# Minibinder design against a Mycobacterium TetR-like protein

The target is a TetR-like C-terminal domain-containing protein from Mycobacterium sp.

Target sequence: RRWPSKAELVLAAFIEGIRQIAIPPDTGTLRDDLLRVGELICQQGQQHASTIRAVLVEVARNPALNDVTQQFIEQRKALIAQILQQAAERGEIGQAAINDELWDLLPHYLIFRSIFPGRPPTRQTVQALVDKVILPSLIRPTE

Starting binder: DDDDDADEVNTLFFKAFFLAAKLIIALSKSDDDDDDDEVDDLIKETAPATEELKEAAKGDDNDLIKEVLEELR

Backbone model:
């Protein structure tokens, strides 16, 4: 299919690239993998806070923006799911401990903190979230 | 260090999203006959990032990305 403008061509390339690239860290422990992803989300959320706010304002009424945002969210979910699956394969957690809500908790909390003025997340925020909330929920029996 | 490579690629993943989001929002604001300086600036900013995406996606078939790079050159 022919592309009608340079902007549409660049956008199509970014959409395709978003589908293809994210690579889970594999440090050998679940804790360090989650810390790396959390710190990246924190850095990116703070660096791009104004863009994230603009997305939140526009996404409900801009179908192209909504589509790109949903694809980004799905790839981010897949990244975290691979981290959890690798940890389960190493025996750090059971397969039954993996659930869909944990895939959103780390990025959504850190991003929300990043876009509100006055309380940006810090390295200590990421460590506390991982050590005190996420890891205990994954290691504890969930029946 | 394999983990440094993952950090670099994942940074590009976020950067790609934020550039795409900026471009989409800018396109929704531009008039038909206006000088789209903001859009043109975003396109120029994105070409290097598109090259980095192609390199980061080793072994993948990125025909669309290749086509876009050819049109931008």
């Amino acid at each position: 299919r022919r592309w009608p403008s340079k902007a549409e061509l660049v956008l199509a390339a970014f959409i395709e690239g978003i589908r293809q690239i994210a690579i889970p860290p594999d440090t050998g422990t679940l804790r360090d993998d989650l810390l790396r992803v959390g710190e990246l989300i924190c850095q990116q959320g703070q660096q791009h806070a104004s863009t994230i706010r603009a997305v939140l304002v526009e996404v409900a009424r801009n179908p192209a923006l909504n589509d790109v945002t949903q694809q980004f969210i799905e790839q981010r979910k897949a990244l975290i799911a691979q981290i959890l699956q690798q940890a389960a394969e190493r025996g750090e957690i059971g397969q039954a401990a993996i659930n869909d809500e944990l895939w959103d908790l780390l990025p959504h909390y850190l991003i929300f903190r990043s876009i509100f003025p006055g309380r940006p997340p810090t390295r200590q925020t990421v460590q506390a979230l991982v050590d005190k909330v996420i890891l205990p929920s994954l290691i504890r029996p969930t029946e | 260090d394999d983990d440094d490579d993952a950090d670099e690629v994942n940074t590009l993943f976020f950067k790609a999203f934020f550039l795409a989001a900026k471009l989409i929002i800018a396109l929704s604001k531009s008039d038909d006959d206006d000088d789209d300086d903001e859009v043109d600036d975003l396109i120029k900013e994105t070409a290097p990032a598109t090259e980095e995406l192609k390199e980061a996606a080793k072994g993948d078939d990125n025909d669309l990305i290749k086509e876009v790079l050819e049109e931008l050159r």

All structures and binding outcomes here are computed by a model, and none has been measured.

## Round 1: D3N and K54L

With D3N in helix 1 and K54L in helix 2, predicted binding is stronger. Like the aspartate it replaces, binder Asn3 hydrogen-bonds to the backbone of target Asp26 and lies against Thr27 and Arg36, though its own backbone bond to Arg36 is gone. Binder Asp4 gains a salt bridge to that arginine. Binder Leu54 brushes target Ala13 and Gly17, a nonpolar patch that may suit it better than lysine. Either change could be responsible, and both are carried forward.

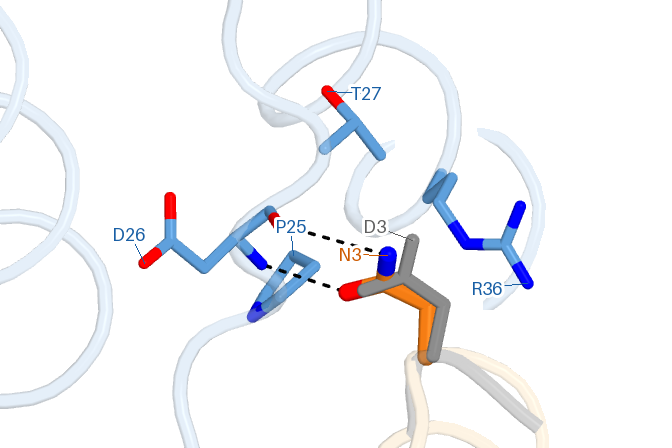
D3N beside target Asp26, Thr27 and Arg36, with the old side chain gray, the new one orange and target residues blue. Each close-up shows one of several predicted models, with close polar atoms joined by dashes; the text follows the consensus of the predictions, so the two can differ.

## Round 2: L23R and T50S

L23R and T50S are predicted to weaken binding and are dropped. Binder Leu23 rests on target Val10 and Leu11, and binder Thr50 on target Ala13 and Phe14. Neither replacement holds a steady contact. This greasy helix face probably has little to offer a charged arginine or a serine that lacks threonine's methyl group.

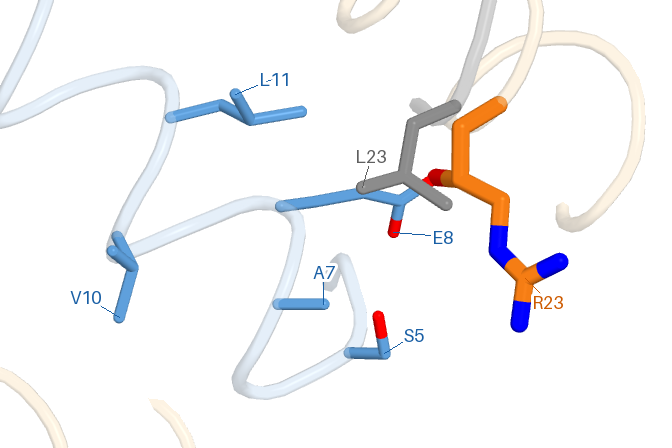
L23R near target Ala7, Val10 and Leu11.

## Round 3: F14T and L53Q

After F14T and L53Q, predicted affinity decreases sharply, and both are discarded. In the best design so far, binder Phe14 sits among target Leu40, Ile41, Gln44 and Phe72, while binder Leu53 covers target Phe14 and Gly17. Losing these hydrophobic side chains may be costly, but the variant cannot be placed reliably, so its contacts are unknown.

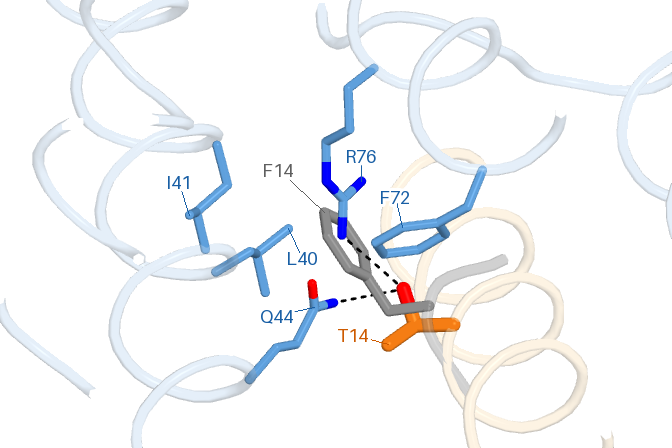
F14T with target Leu40, Ile41, Gln44 and Phe72.

## Round 4: N10V and L69V

N10V and L69V leave predicted binding about the same and are not kept. Binder position 10 gives up a hydrogen bond to the backbone of target Ile23, keeps Leu40 and adds Leu79, so nonpolar contact may offset the lost bond. In helix 3, the shorter binder Val69 no longer reaches target Val10 and Ala13.

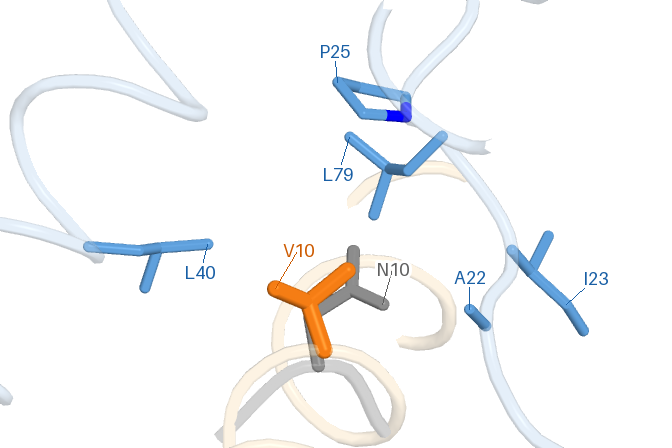
N10V near target Ile23, Leu40 and Leu79.

## Round 5: D7G, A20L and L53Q

Combining D7G, A20L and L53Q makes predicted binding much weaker, and none is retained. Glycine cannot form binder Asp7's salt bridge with target Arg36 and tends to loosen helices. Binder Ala20 and Leu53 both touch target Phe14 beforehand, but the new complex is too uncertain to interpret. L53Q is shared with round 3, which makes it a suspect without isolating it.

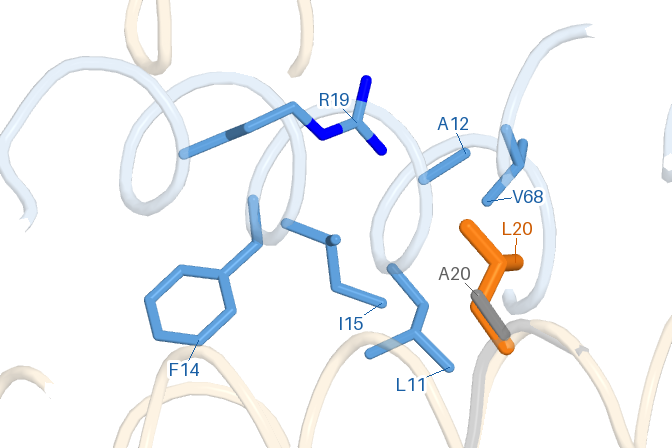
A20L with target Leu11, Phe14 and Val68.

## Round 6: F18S, I24T and L69I

Predicted affinity holds roughly steady with F18S, I24T and L69I, which are set aside. Binder Phe18 lies against target His48, Thr51 and Ile52, whereas Ser18 hydrogen-bonds to His48 and Thr51. Binder Thr24 keeps target Ala64 and Leu65 but loses Leu11 and Val68, and binder Ile69 slips off target Val10 and Ala13. The new hydrogen bonds may compensate for the thinner packing.

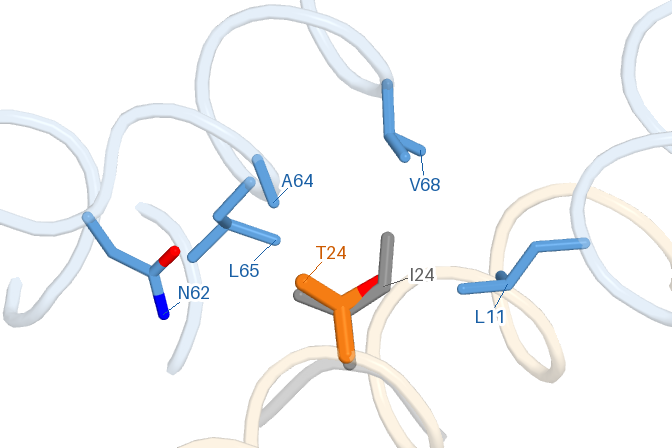
I24T among target Leu11, Ala64, Leu65 and Val68.

## Round 7: A6L, F17H and L23I

A6L, F17H and L23I, all in helix 1, give weaker predicted binding and are left behind. Binder Leu6 adds target Pro24 to its contact with Ile23. However, binder His17 loses target Thr69 while keeping Val68 and Phe72, and binder Ile23 keeps target Leu11 but loses Val10. A more polar ring at 17 or a poorer fit at 23 could explain the decline.

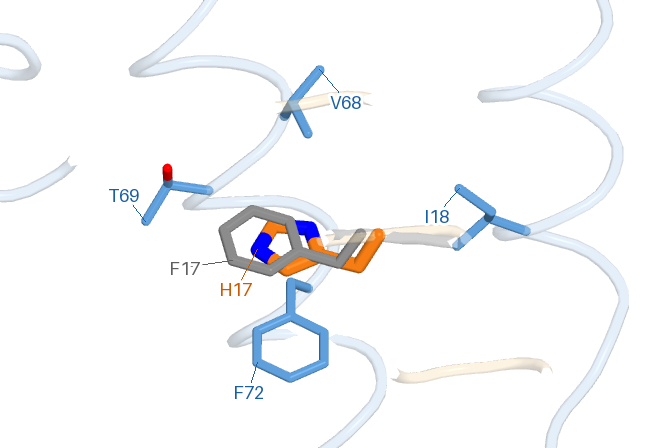
F17H against target Val68, Thr69 and Phe72.

## Round 8: L12H and I65S

L12H and I65S make little difference to predicted binding, and neither is adopted. Binder Leu12 only grazes target Ile21, and binder Ile65 touches target Ala13. Both polar replacements lose steady contact, suggesting that these positions contribute little.

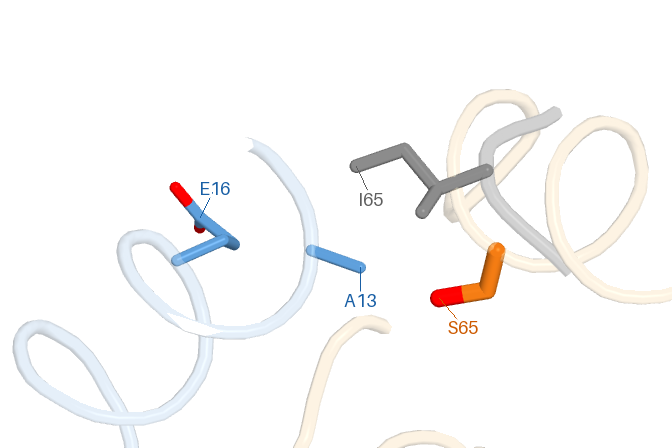
I65S near target Ala13 and Glu16.

## Round 9: D2R and N10G

Predicted affinity increases with D2R and N10G, and both are carried forward. Binder Asp2 has no steady partner, but Arg2 forms a salt bridge with Asp26 in a target loop. Binder Gly10 loses the hydrogen bond to target Ile23 and barely reaches Leu40, while binder Ala6 gains target Pro25. The charge pairing is a plausible cause, though glycine may also let helix 1 settle against the loop.

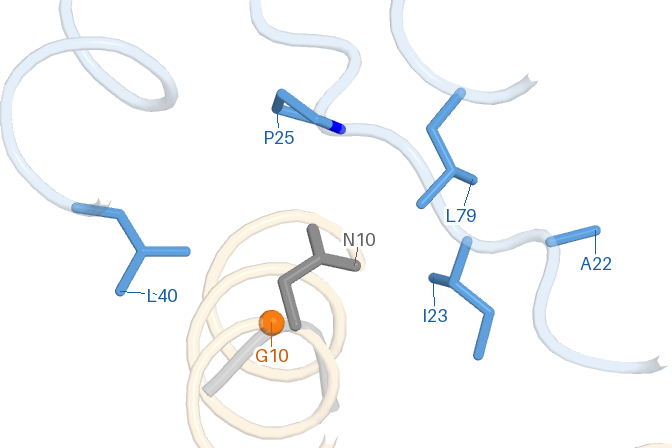
N10G near target Ile23, Pro25 and Leu40.

## Round 10: G10M and T11I

Adding G10M and T11I is predicted to weaken binding, so neither stays. Binder Met10 reaches target Val37, Leu40 and Leu79, and binder Ile11 leans on Leu40, which threonine only skims. Meanwhile, binder Ala6 loses target Pro25, binder Phe14 loses target Leu40, and binder Phe17 loses target Phe14. The extra bulk may nudge helix 1 out of position.

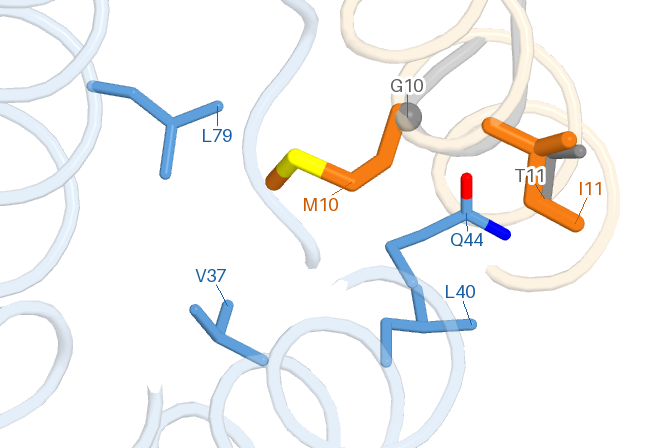
G10M and T11I with target Val37, Leu40, Gln44 and Leu79.

## Round 11: A20L, G59V and D61N

A20L, G59V and D61N are predicted to strengthen binding, and all join the best design so far. Binder Ala20 touches only target Phe14, while Leu20 also reaches Leu11 and Val68, apparently filling hydrophobic space between target helices. In a binder loop, Val59 makes fuller contact with target Gln20 than glycine does, and position 61 still just brushes it. The credit cannot be divided, but A20L evidently need not cause a drop like that in round 5.

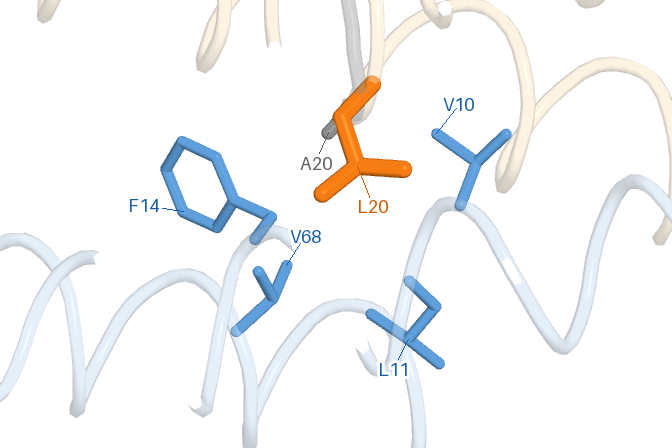
A20L among target Leu11, Phe14 and Val68.

## Round 12: F13A, F14T and S28D

With F13A, F14T and S28D, predicted binding is essentially unchanged, and they are not kept. Binder Phe13 nestles among target Phe14, Ile18, Phe72, Gln75 and Arg76, a pocket that alanine hardly touches. Binder Thr14 keeps target Gln44 but loses Ile41 and Phe72. Binder position 28 goes from grazing target Asn62 to placing a negative charge near Glu58. The contacts do not explain why these losses are tolerated.

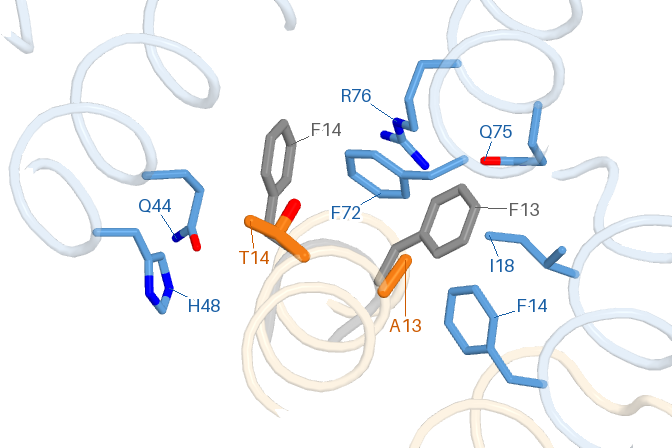
F13A and F14T with target Phe14, Ile18, Gln44, Phe72, Gln75 and Arg76.

## Round 13: F13A and S30A

Pairing F13A with S30A decreases predicted affinity steeply, and both are dropped. Binder Ala13 again leaves its pocket largely empty, and in the loop after helix 1, binder Ala30 loses the backbone hydrogen bond that Ser30 makes to target Arg1. Since F13A is tolerated in round 12, suspicion falls on S30A or the combination. Serine may help shape this loop.

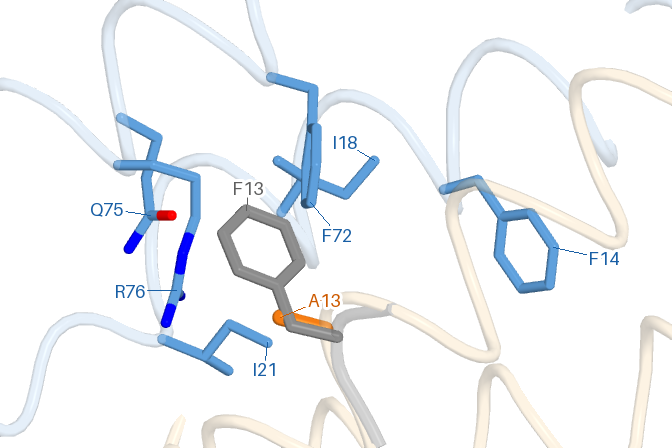
F13A with target Phe14, Ile18, Phe72, Gln75 and Arg76.

## Round 14: S30A and I43T

Predicted binding is far weaker with S30A and I43T, and neither is retained. Binder Ser30 normally bonds to target Arg1, and binder Ile43 in helix 2 rests against target Lys6 and Ala7, where threonine would offer less nonpolar surface. No trustworthy arrangement emerges for the variant. Another large drop involving S30A adds to the suspicion, though I43T may contribute.

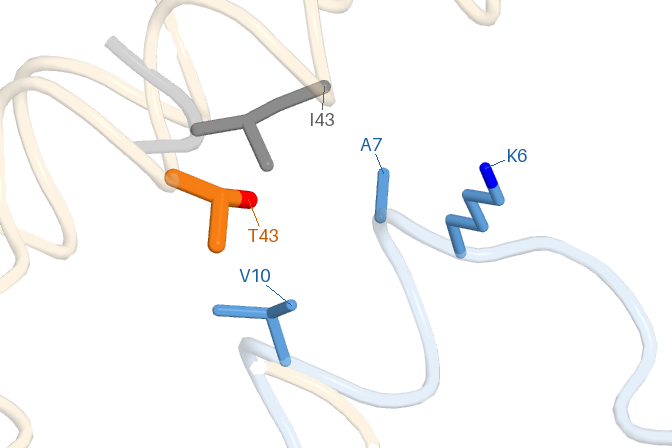
I43T beside target Lys6, Ala7 and Val10.

## Round 15: L27Y and N61D

L27Y and N61D are predicted to weaken binding greatly and are discarded. Binder Leu27 fits against Trp3 and Pro4 in the target's N-terminal loop, where tyrosine may be too bulky. N61D restores the binder's original aspartate at a position that only grazes target Gln20. The model cannot position this variant with confidence, so crowding remains a guess.

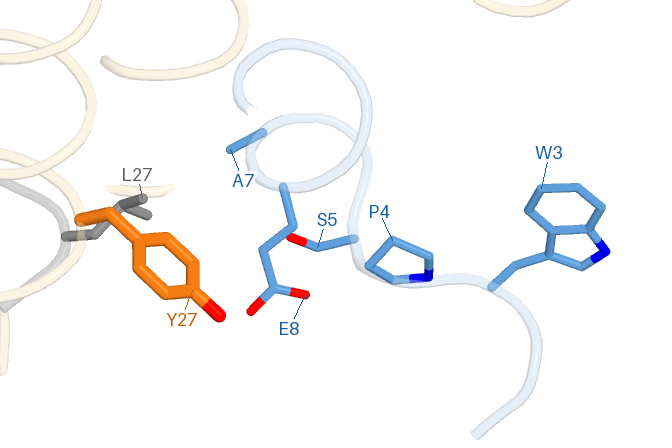
L27Y near target Trp3, Pro4 and Ala7.

## Round 16: F13Y and F14T

F13Y and F14T leave predicted affinity about level and are not adopted. Binder Tyr13 keeps target Ile18, Phe72 and Gln75, exchanging Phe14 and Arg76 for Ile21, so the pocket seems to accept another aromatic ring. Binder Thr14 again retains only target Gln44. Together with round 12, this suggests that the binder can spare the ring at 14.

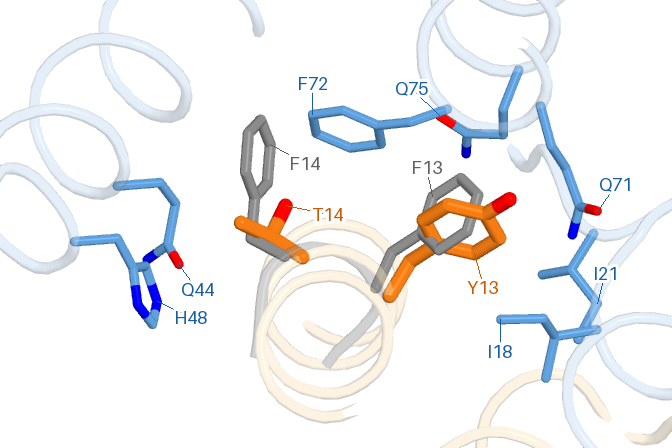
F13Y and F14T with target Ile18, Ile21, Gln44, Phe72 and Gln75.

## Round 17: V9A, G10M and F14T

V9A, G10M and F14T bring a large decrease in predicted affinity, and none is kept. Binder Ala9 sits closer to target Ile21 and Ile23 than valine does. Binder Met10 extends to target Val37, Leu40 and Ile41, while binder Thr14 loses Ile41, keeps Phe72 and hydrogen-bonds to Gln44. These contacts do not account for the drop, but G10M also appears in round 10, again hinting that methionine is too large here.

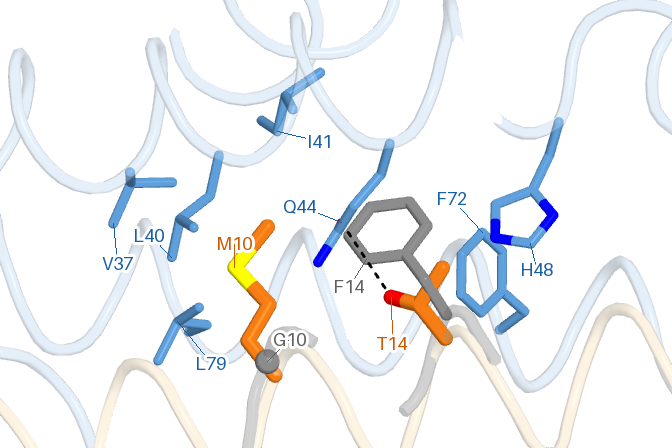
F14T and G10M with target Val37, Leu40, Ile41, Gln44 and Phe72.

## Round 18: K22M, I25V and A56I

With K22M, I25V and A56I, predicted binding is much weaker, and all are dropped. Beforehand, binder Lys22 lies on target Thr51, binder Ile25 fits among target Ala54, Val55, Glu58 and Leu65, and binder Ala56 skims target Ile23. Valine may underfill its site, or isoleucine at 56 may crowd the target loop, but the modelled complex is too uncertain to tell.

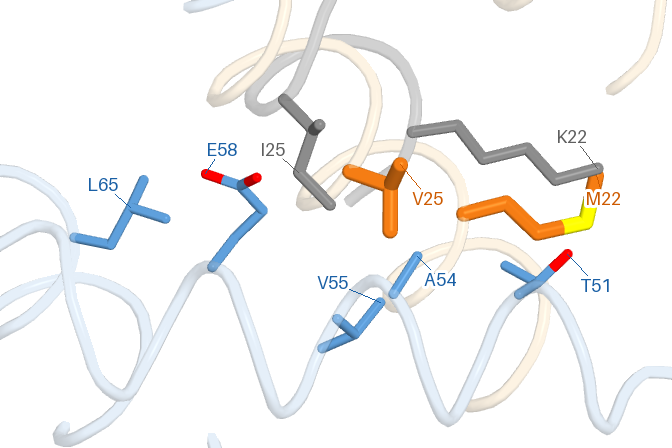
I25V and K22M with target Thr51, Ala54, Val55, Glu58 and Leu65.

## The best design

The best design overall comes from round 11 and carries D2R, D3N, N10G, A20L, K54L, G59V and D61N. Its predicted binding is far stronger than the starting binder's, and its interface is modelled with confidence.

Final binder: DRNDDADEVGTLFFKAFFLLAKLIIALSKSDDDDDDDEVDDLIKETAPATEELLEAAKVDNNDLIKEVLEELR

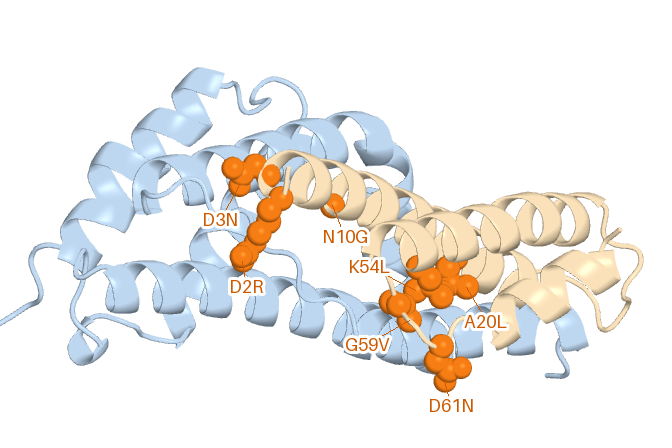
The whole final complex, with the target pale blue, the binder pale orange and side chains that differ from the start as orange spheres.

## What this target wants

The predictions favor a long hydrophobic face on binder helix 1, although changes are always tested in groups, so each preference is an inference. Binder Phe17 and Leu20 cover the surface around target Phe14 and Val68, with binder Leu23, Ile24, Ile25 and Leu27 continuing the nonpolar strip. From helix 2, binder Ile43, Thr50, Leu53 and Leu54 lie along the target helix running from Lys6 to Gly17.

At the edges, the predictions favor matched polar groups: binder Arg2 and Asn3 at target Asp26, binder Asp7 at target Arg36, and binder Ser30 near target Arg1. Binder position 10 does best as glycine. Binder Phe13, Phe14 and Phe18 make broad contacts, yet can be replaced in some combinations without predicted loss, as can positions 12, 65 and 69.

The binder changes most worth avoiding are those that recur in designs with weaker predicted binding: methionine at 10, glutamine at 53, alanine at 30, and arginine or isoleucine in place of Leu23.